The target was a fructose-specific phosphotransferase enzyme IIB component from Syntrophaceae, or possibly one domain of it. The site was a largely hydrophobic helical surface bordered by loops bearing arginines.

Target sequence: MNVVLVRVDNRLIHGQILEAWVPFLQAEGIVVADDGVASDFFRETVIRMAVPREIEVIVCSVADLSKNFPGAQSEGPRSIVLFGDAGAALRAHQGGFRFERLNLGNIYSEECVVSCTPSVQLDRKELDDVLSLLRAGVAIDLRRVPTDNPPDLQSILRKVGAGEEKRL

Starting minibinder: MRTREEYIRRALELFREFLRTGDEEVLEELARLFIESDEDADDLWEAMREHYADNREAFEAALRRR

Folding the sequences together gives this model.
């Protein structure tokens, strides 16, 4: 596959993806790499039915993504890879699936310690996972849709300081 | 336009109709409802999980009929 976007979205398949990212990127495929969906026939079935027929859908575990698609993926159908949380993206990266950029599209947490954008609210675990990805050389993109122009993550982290942000 | 409660109610209606009919268009409408629910999607999945678990064999049979 030719990976044109790697995105974290708590809802996995979402209107922003189908209506904005797919046409903007001219995507031909969507890969849902999520352990929960890969082991849940009902969720997998509904997700497959939600995607237009002309878009190829692959549902797999995070481990199988890394096993089947090692290294950078730049050949074949233009594909969006979706993870349900930053931890899944980190595990995929550590397992050998390589990407230079990770889009944080939608992350909600009741125990938010950093609010990056209205749609990206990180708890301690997710912040640590995102920081691990940054240390691994992965750039973070905070656009909800392709036309957004949010501040970069580093600027947001400097502003809020260590460990005190609980505000929305 | 729909509230969280309205999404759950509609999803259950479509799920039950799919179990009864095996109609692919009903399943497609259920899938579109998950997309439309936006930020309520997690609540929708949670509500539907129990109903699917209670009706797993009927759901799989309905899929084979479509």
């Amino acid at each position: 596959m030719n990976v044109v976007l790697v995105r974290v979205d708590n809802r996995l398949i979402h209107g922003q993806i189908l209506e904005a990212w797919v046409p903007f990127l001219q995507a031909e495929g969507i890969v849902v790499a999520d352990d929960g969906v890969a082991s849940d026939f009902f969720r997998e079935t509904v997700i497959r039915m939600a995607v237009p027929r002309e878009i190829e859908v692959i549902v797999c575990s995070v481990a199988d993504l890394s096993k089947n698609f090692p290294g950078a993926q730049s050949e074949g159908p233009r594909s969006i890879v979706l993870f349900g949380d930053a931890g899944a993206a980190l595990r995929a990266h550590q397992g050998g699936f390589r990407f230079e950029r990770l889009n944080l599209g939608n992350i909600y947490s009741e125990e938010c310690v950093v609010s990056c954008t209205p749609s990206v609210q990180l708890d301690r675990k997710e912040l640590d996972d995102v920081l691990s990805l940054l240390r691994a050389g992965v750039a973070i993109d905070l656009r909800r849709v392709p036309t957004d122009n949010p501040p970069d993550l580093q600027s947001i982290l400097r502003k809020v300081g260590a460990g005190e942000e609980k505000r929305l | 336009m729909r509230t969280r409660e309205e999404y759950i109610r509609r999803a259950l209606e479509l799920f039950r109709e799919f179990l009864r009919t095996g109609d692919e268009e009903v399943l497609e409408e259920l899938a579109r409802l998950f997309i439309e629910s936006d930020e309520d999607a997690d609540d929708l999945w949670e509500a539907m999980r129990e109903h699917y678990a209670d009706n797993r064999e009927a759901f799989e049979a309905a899929l084979r009929r479509r």

Initially, the binder's second and third helices covered target F41, F42, T45, V46, M49 and A50, with polar contacts to target R11, H14 and R53 at the edges. All structures and outcomes described here were computed, not measured. Each step edited the working design, the best so far, and was compared with it.

## Step 1

E24->Y with F59->L was predicted to underperform the starting design by far. Binder E24, in helix 2, had touched target M49 and formed a salt bridge with R53, while binder F59, in helix 3, had rested against target F41, F42 and T45. The edits removed a charge and an aromatic ring, and the variant could not be placed reliably. The starting design was kept.

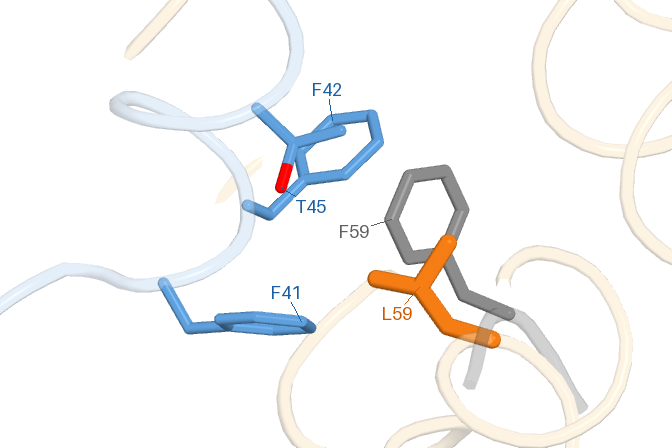
F59->L beside target F41, F42 and T45, with the old side chain gray, the new one orange and target residues blue. The close-ups each come from a single predicted structure, whose polar contacts are dashed; some don't hold up in repeat predictions, and the text doesn't count them.

## Step 2

R10->L with A41->E was neutral for predicted affinity and was not adopted. Binder position 10, in helix 1, made no lasting target contact with either side chain. Binder E41, in helix 3, gained a salt bridge to target R11, but such pairs may be worth little where water competes for both charges.

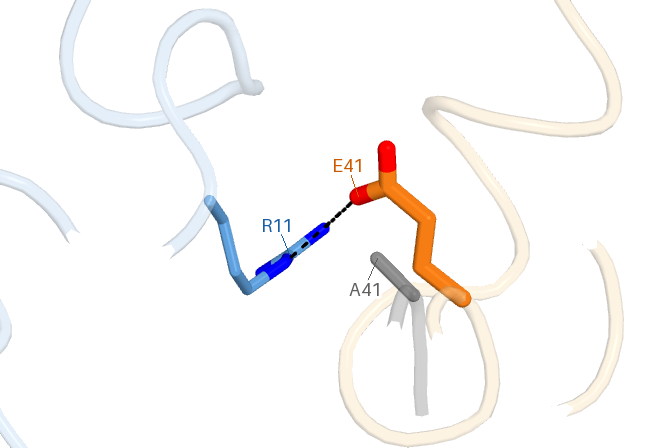
A41->E beside target R11.

## Step 3

With E24->R and L27->Y, predicted binding came out much weaker, and no dependable pose emerged. Both binder positions, in helix 2, had contacted target M49. Arginine put a positive charge where glutamate had paired with target R53, and tyrosine added bulk, so repulsion or crowding could have been responsible.

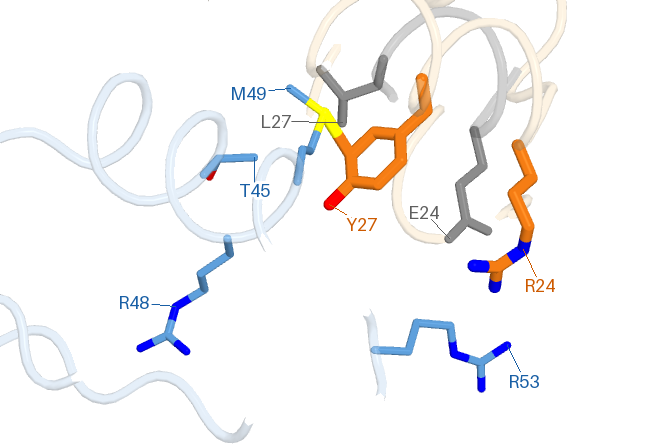
E24->R and L27->Y near target T45, R48, M49 and R53.

## Step 4

Carrying D40->F and F59->V, the modelled complex appeared far less stable, and its arrangement was uncertain. Binder D40, in helix 3, had made no persistent target contact. The likelier cause was therefore the short valine, which could hardly span target F41, F42 and T45 as phenylalanine had.

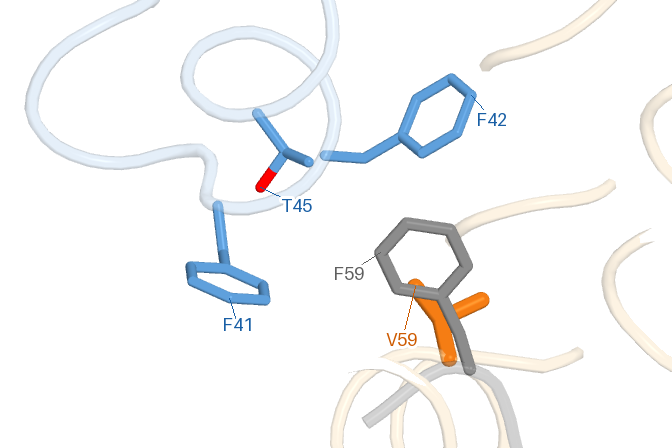
F59->V beside target F41, F42 and T45.

## Step 5

Against the working design, the variant with E24->K and F59->I ranked far lower for predicted binding. Binder K24 lost the salt bridge to target R53 and only grazed M49, while binder I59 retained target F42 alone. Elsewhere, binder L27 reached target F42, binder Y52 reached target D40, and binder R49 approached the like-charged target R43. The new packing evidently did not compensate.

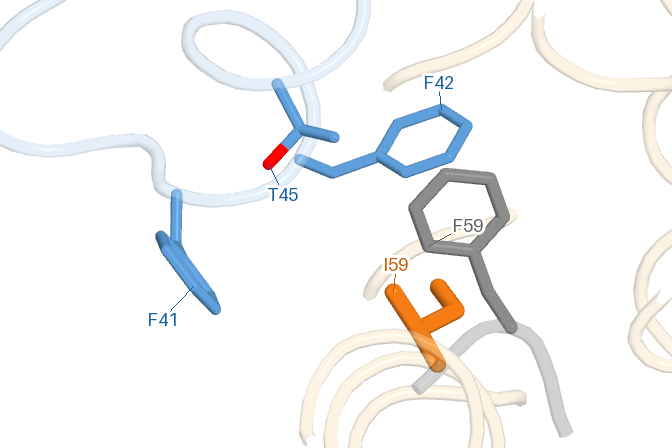
F59->I beside target F41, F42 and T45.

## Step 6

After L27->D and D42->N, predicted binding deteriorated sharply, leaving no trustworthy pose. Binder D42, in helix 3, had no regular partner on the target, whereas binder L27 had lain against target M49. A carboxylate is costly to strip of water beside a methionine, which plausibly explained the loss.

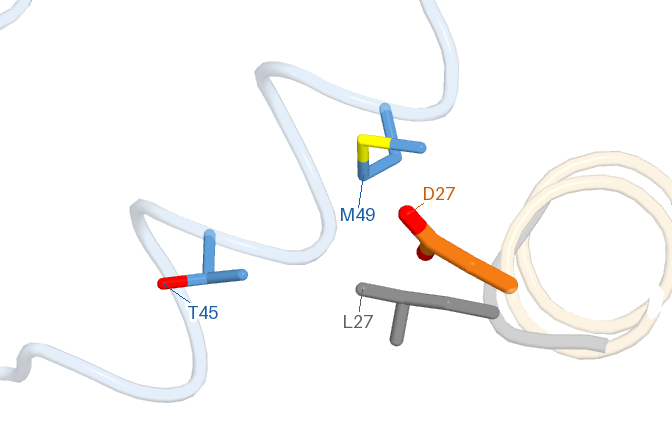
L27->D near target T45 and M49, with the variant laid onto the earlier design's pose.

## Step 7

E24->F with L27->M matched the working design in predicted binding and was not retained. Binder F24 still contacted target M49, and the flexible, nonpolar M27 reached both target M49 and V46, although binder E28 lost M49. The salt bridge from position 24 thus seemed dispensable, at least with this added packing.

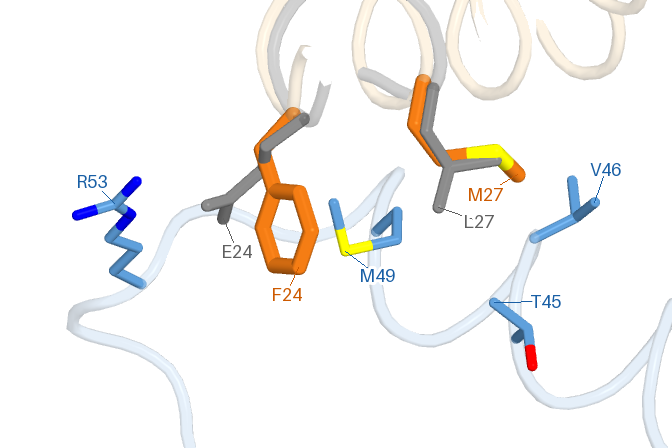
L27->M and E24->F near target T45, V46, M49 and R53.

## Step 8

E24->M with F59->Y greatly reduced predicted affinity, and the binder's position became uncertain. Since binder E24 had just proved replaceable, suspicion fell on position 59. Tyrosine kept the ring but added a hydroxyl, which may have fitted poorly among target F41, F42 and T45.

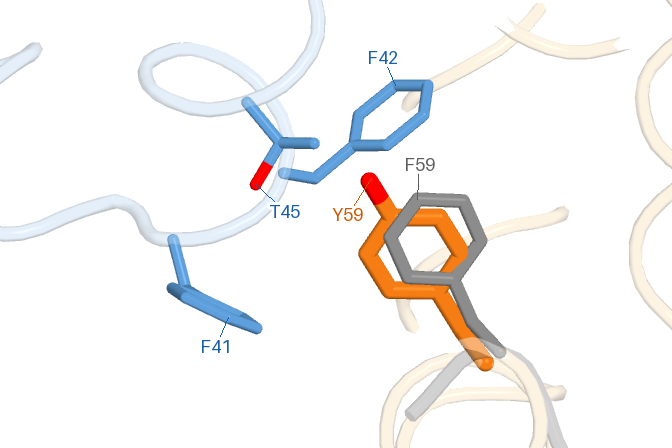
F59->Y beside target F41, F42 and T45.

## Step 9

With E28->W and D38->H, computed binding was much weaker. At binder position 28, in helix 2, tryptophan kept the contact with target M49 but lost the salt bridge to R53. Binder D38, in the loop after that helix, had hydrogen-bonded to target R11 and H14, whereas histidine merely brushed R11. Polar contacts were lost at both edges, and their effects could not be separated.

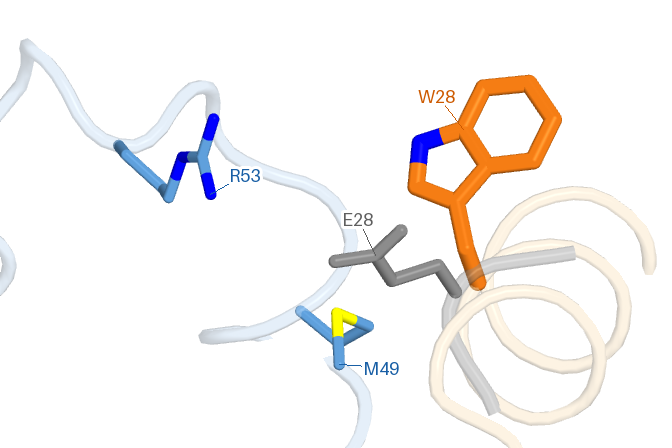
E28->W beside target M49 and R53.

## Step 10

The predicted complex carrying I35->V and F59->V appeared far less stable. Binder I35, in helix 2, had nestled among target I13, H14, L18 and A50, but valine only skimmed H14, G15 and A50. Binder V59 held target F42 and lost F41 and T45. Shortening both side chains thinned two separate patches of packing.

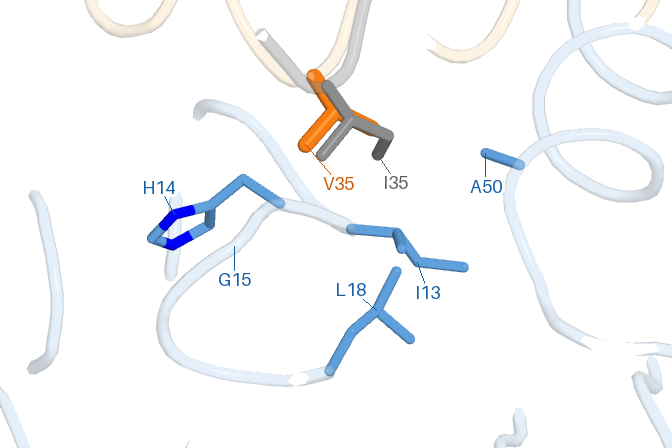
I35->V among target I13, H14, G15, L18 and A50.

## Step 11

The variant with L30->F and L63->V ranked far higher for predicted binding and became the working design. Binder F30, in helix 2, contacted target F42 as leucine had, and binder V63, in helix 3, kept target F41 and T45. Binder F15 lost its packing on target F42, and binder R49 neared target R43. These contacts did not explain the gain. Aromatic packing against target F42 may have helped, but neither edit was tested alone.

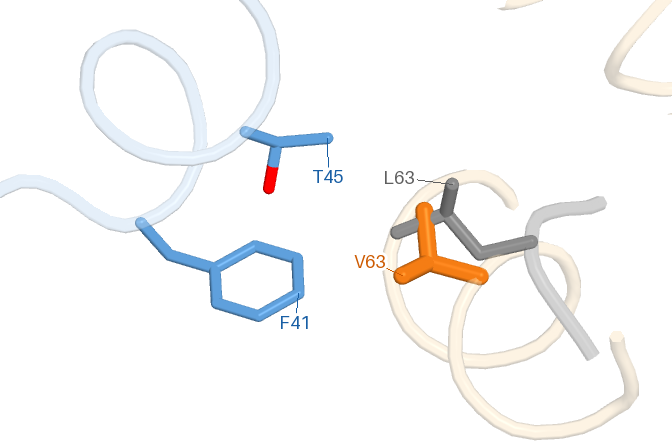
L63->V beside target F41 and T45.

## Step 12

Following R32->Q and V63->A, predicted binding fell steeply. Binder Q32, in helix 2, gained a hydrogen bond to the backbone of target A50, and binder F30 and D38 added packing on target V46 and R11, respectively. However, binder A63 kept only target F41 and lost T45, suggesting that alanine was too small to bridge them.

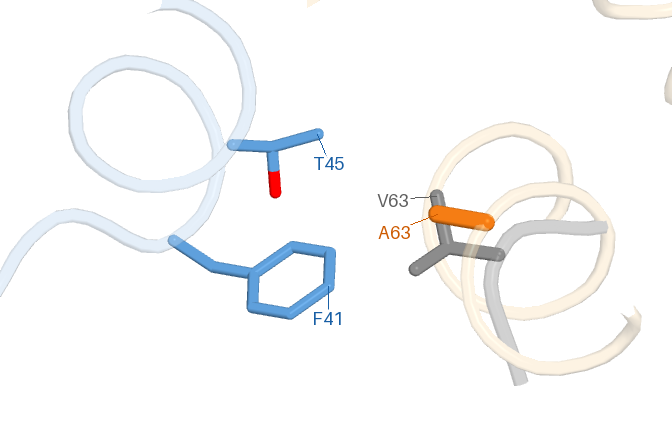
V63->A beside target F41 and T45.

## Step 13

D38->Q with E60->M performed about as well as the working design in the prediction and was set aside. Binder D38 had by then held target R11 through a salt bridge and a backbone hydrogen bond, and glutamine made only glancing contact. Binder M60, in helix 3, stayed against target F41, while binder F30 gained target V46. Either the R11 contacts mattered little or nonpolar packing offset their loss.

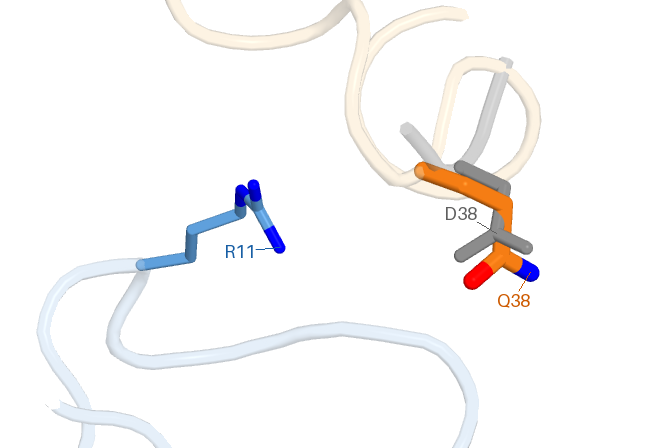
D38->Q beside target R11.

## Step 14

I35->V with W45->Y left predicted affinity about unchanged and was not carried forward. Binder V35 lost target L18 but kept I13, H14 and A50. In helix 3, binder Y45 preserved tryptophan's contacts with target F42, R43 and V46, while binder L27 and F34 gained target T45 and F42, respectively. Valine's tolerance here pointed to F59->V as the main liability in step 10.

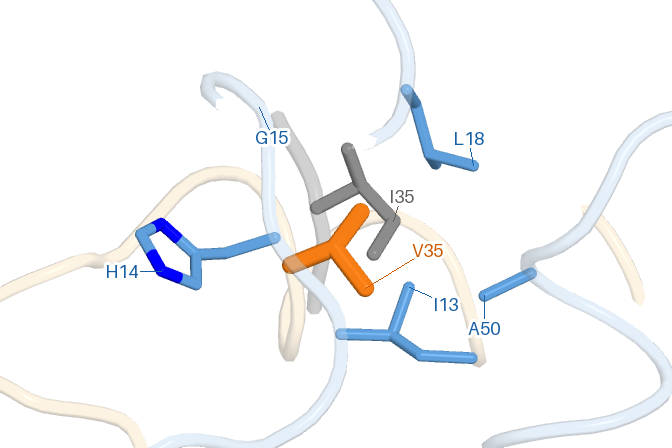
I35->V among target I13, H14, G15, L18 and A50.

## Step 15

With E28->F and F59->L, binding was computed to be far weaker, and no convincing pose was found. Binder position 28 could no longer pair with target R53, and position 59 again lacked its ring beside target F41, F42 and T45. This repeated the result of step 1 with a different accompanying edit, further implicating F59->L.

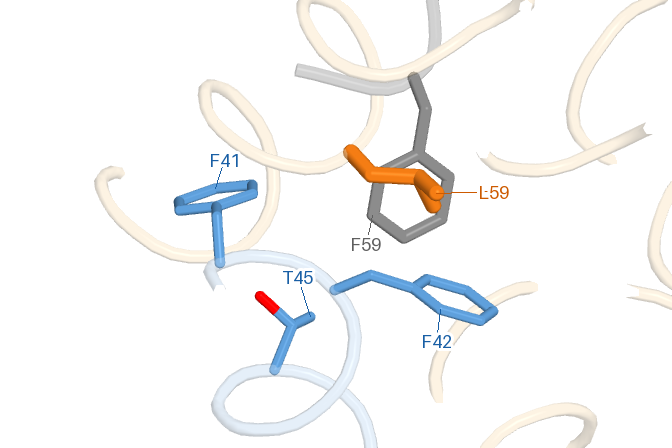
F59->L near target F41, F42 and T45, with the variant laid onto the earlier design's pose.

## Step 16

Carrying E25->D and E28->P, the modelled complex appeared less stable. Binder position 25 had no sustained target contact before or after. Binder P28 lost the salt bridge to target R53 and scarcely reached M49. Lacking a backbone NH, proline may also have disturbed helix 2.

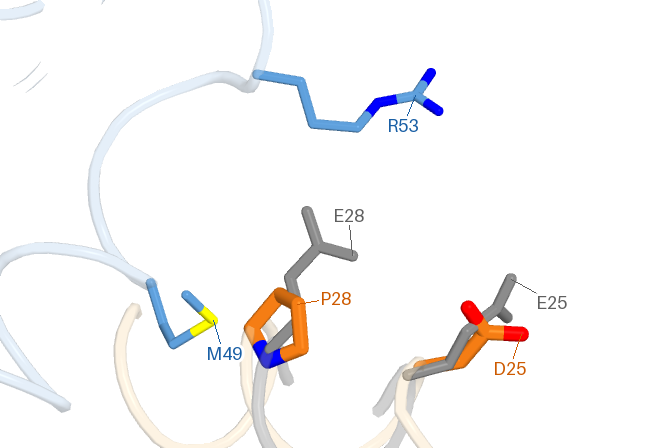
E28->P and E25->D near target M49 and R53.

## Step 17

The variant with F15->V and E39->R ranked far lower for predicted binding and lacked a reliable pose. Binder F15, in helix 1, and loop residue E39 had only lightly touched target F42 and R11, respectively, so direct contacts explained little. Valine may have weakened the binder's core, or arginine may have repelled target R11.

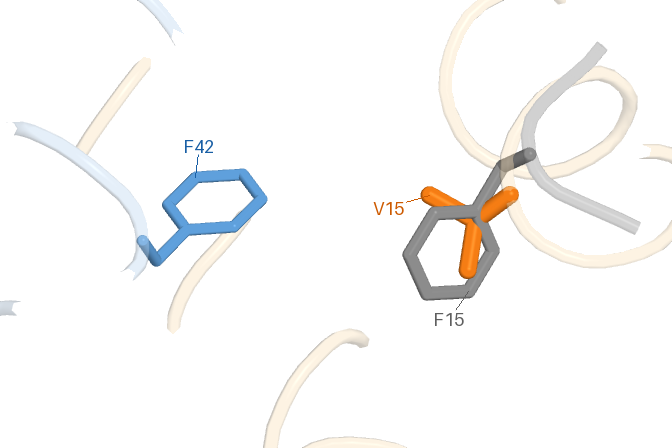
F15->V near target F42.

## Step 18

Predicted binding after E39->D and F59->M worsened greatly. Binder D39 lost glutamate's marginal contact with target R11. Binder M59 gave up target F41 and F42 and only grazed T45, and binder V63 also lost target F41. Binder Y52 and R56 met that residue instead, suggesting that the interface had shifted without the rigid ring.

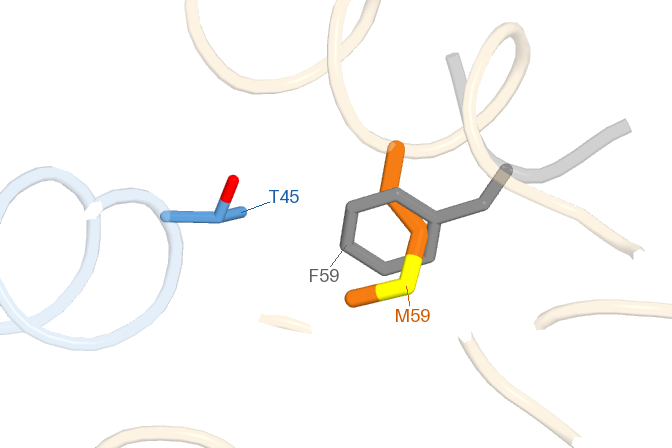
F59->M near target T45, with the old binder laid onto the new pose.

## Step 19

E28->R with R66->L was predicted to outperform the working design and was adopted. Binder R28 hydrogen-bonded to the backbone of target M49 and V51 and lay against M49 and R53. Although it now shared the charge of target R53, binder E25 formed a new salt bridge to that residue. The binder's terminal position 66 remained in faint contact with target M49. Arginine's ability to donate hydrogen bonds to backbone carbonyls offered the likeliest explanation, although the edits were not separated.

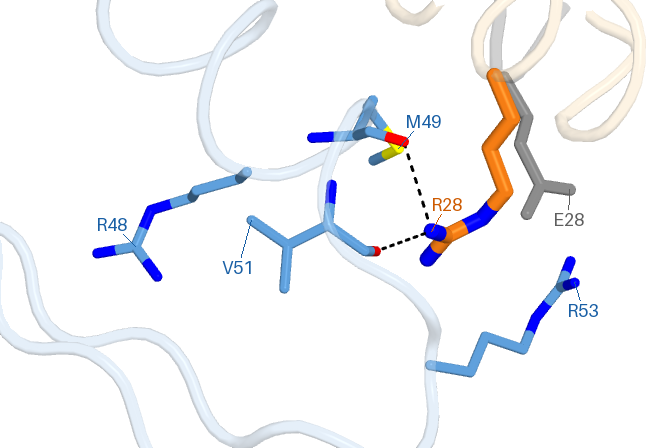
E28->R beside target R48, M49, V51 and R53.

## The resulting design

The best design carried L30->F, L63->V, E28->R and R66->L. Its interface was modelled confidently, and its predicted binding was far better than at the start.

Final sequence: MRTREEYIRRALELFREFLRTGDEEVLREFARLFIESDEDADDLWEAMREHYADNREAFEAAVRRL

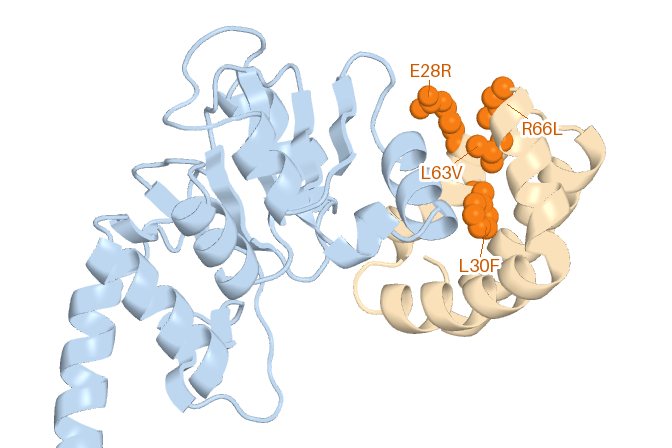
The final complex, with the target pale blue, the binder pale orange and side chains that differ from the start as orange spheres.

The predictions favored a hydrophobic, aromatic-rich surface over target F41, F42, T45 and V46. Phenylalanine at binder position 59 had the strongest support, since every variant replacing it fared far worse, although each carried a second edit. Binder F30 and V63 were favored as a pair, with F34, M48, Y52 and an aromatic residue at 45 completing this surface. Binder A31 and leucine or methionine at 27 suited target M49, while isoleucine or valine at 35 suited the patch around target I13 and A50.

At the edges, the predictions favored binder R28 reaching the target backbone, with E24 and E25 pairing with target R53. Binder D38 and R49 finished in salt bridges with target R11 and D40, respectively, although individual salt bridges were a poor guide to outcome. Beyond replacing binder F59, the changes to avoid, each judged only within a pair, were aspartate or tyrosine at 27, proline or aromatics at 28, histidine at 38, alanine at 63, and valine at 15 together with arginine at 39.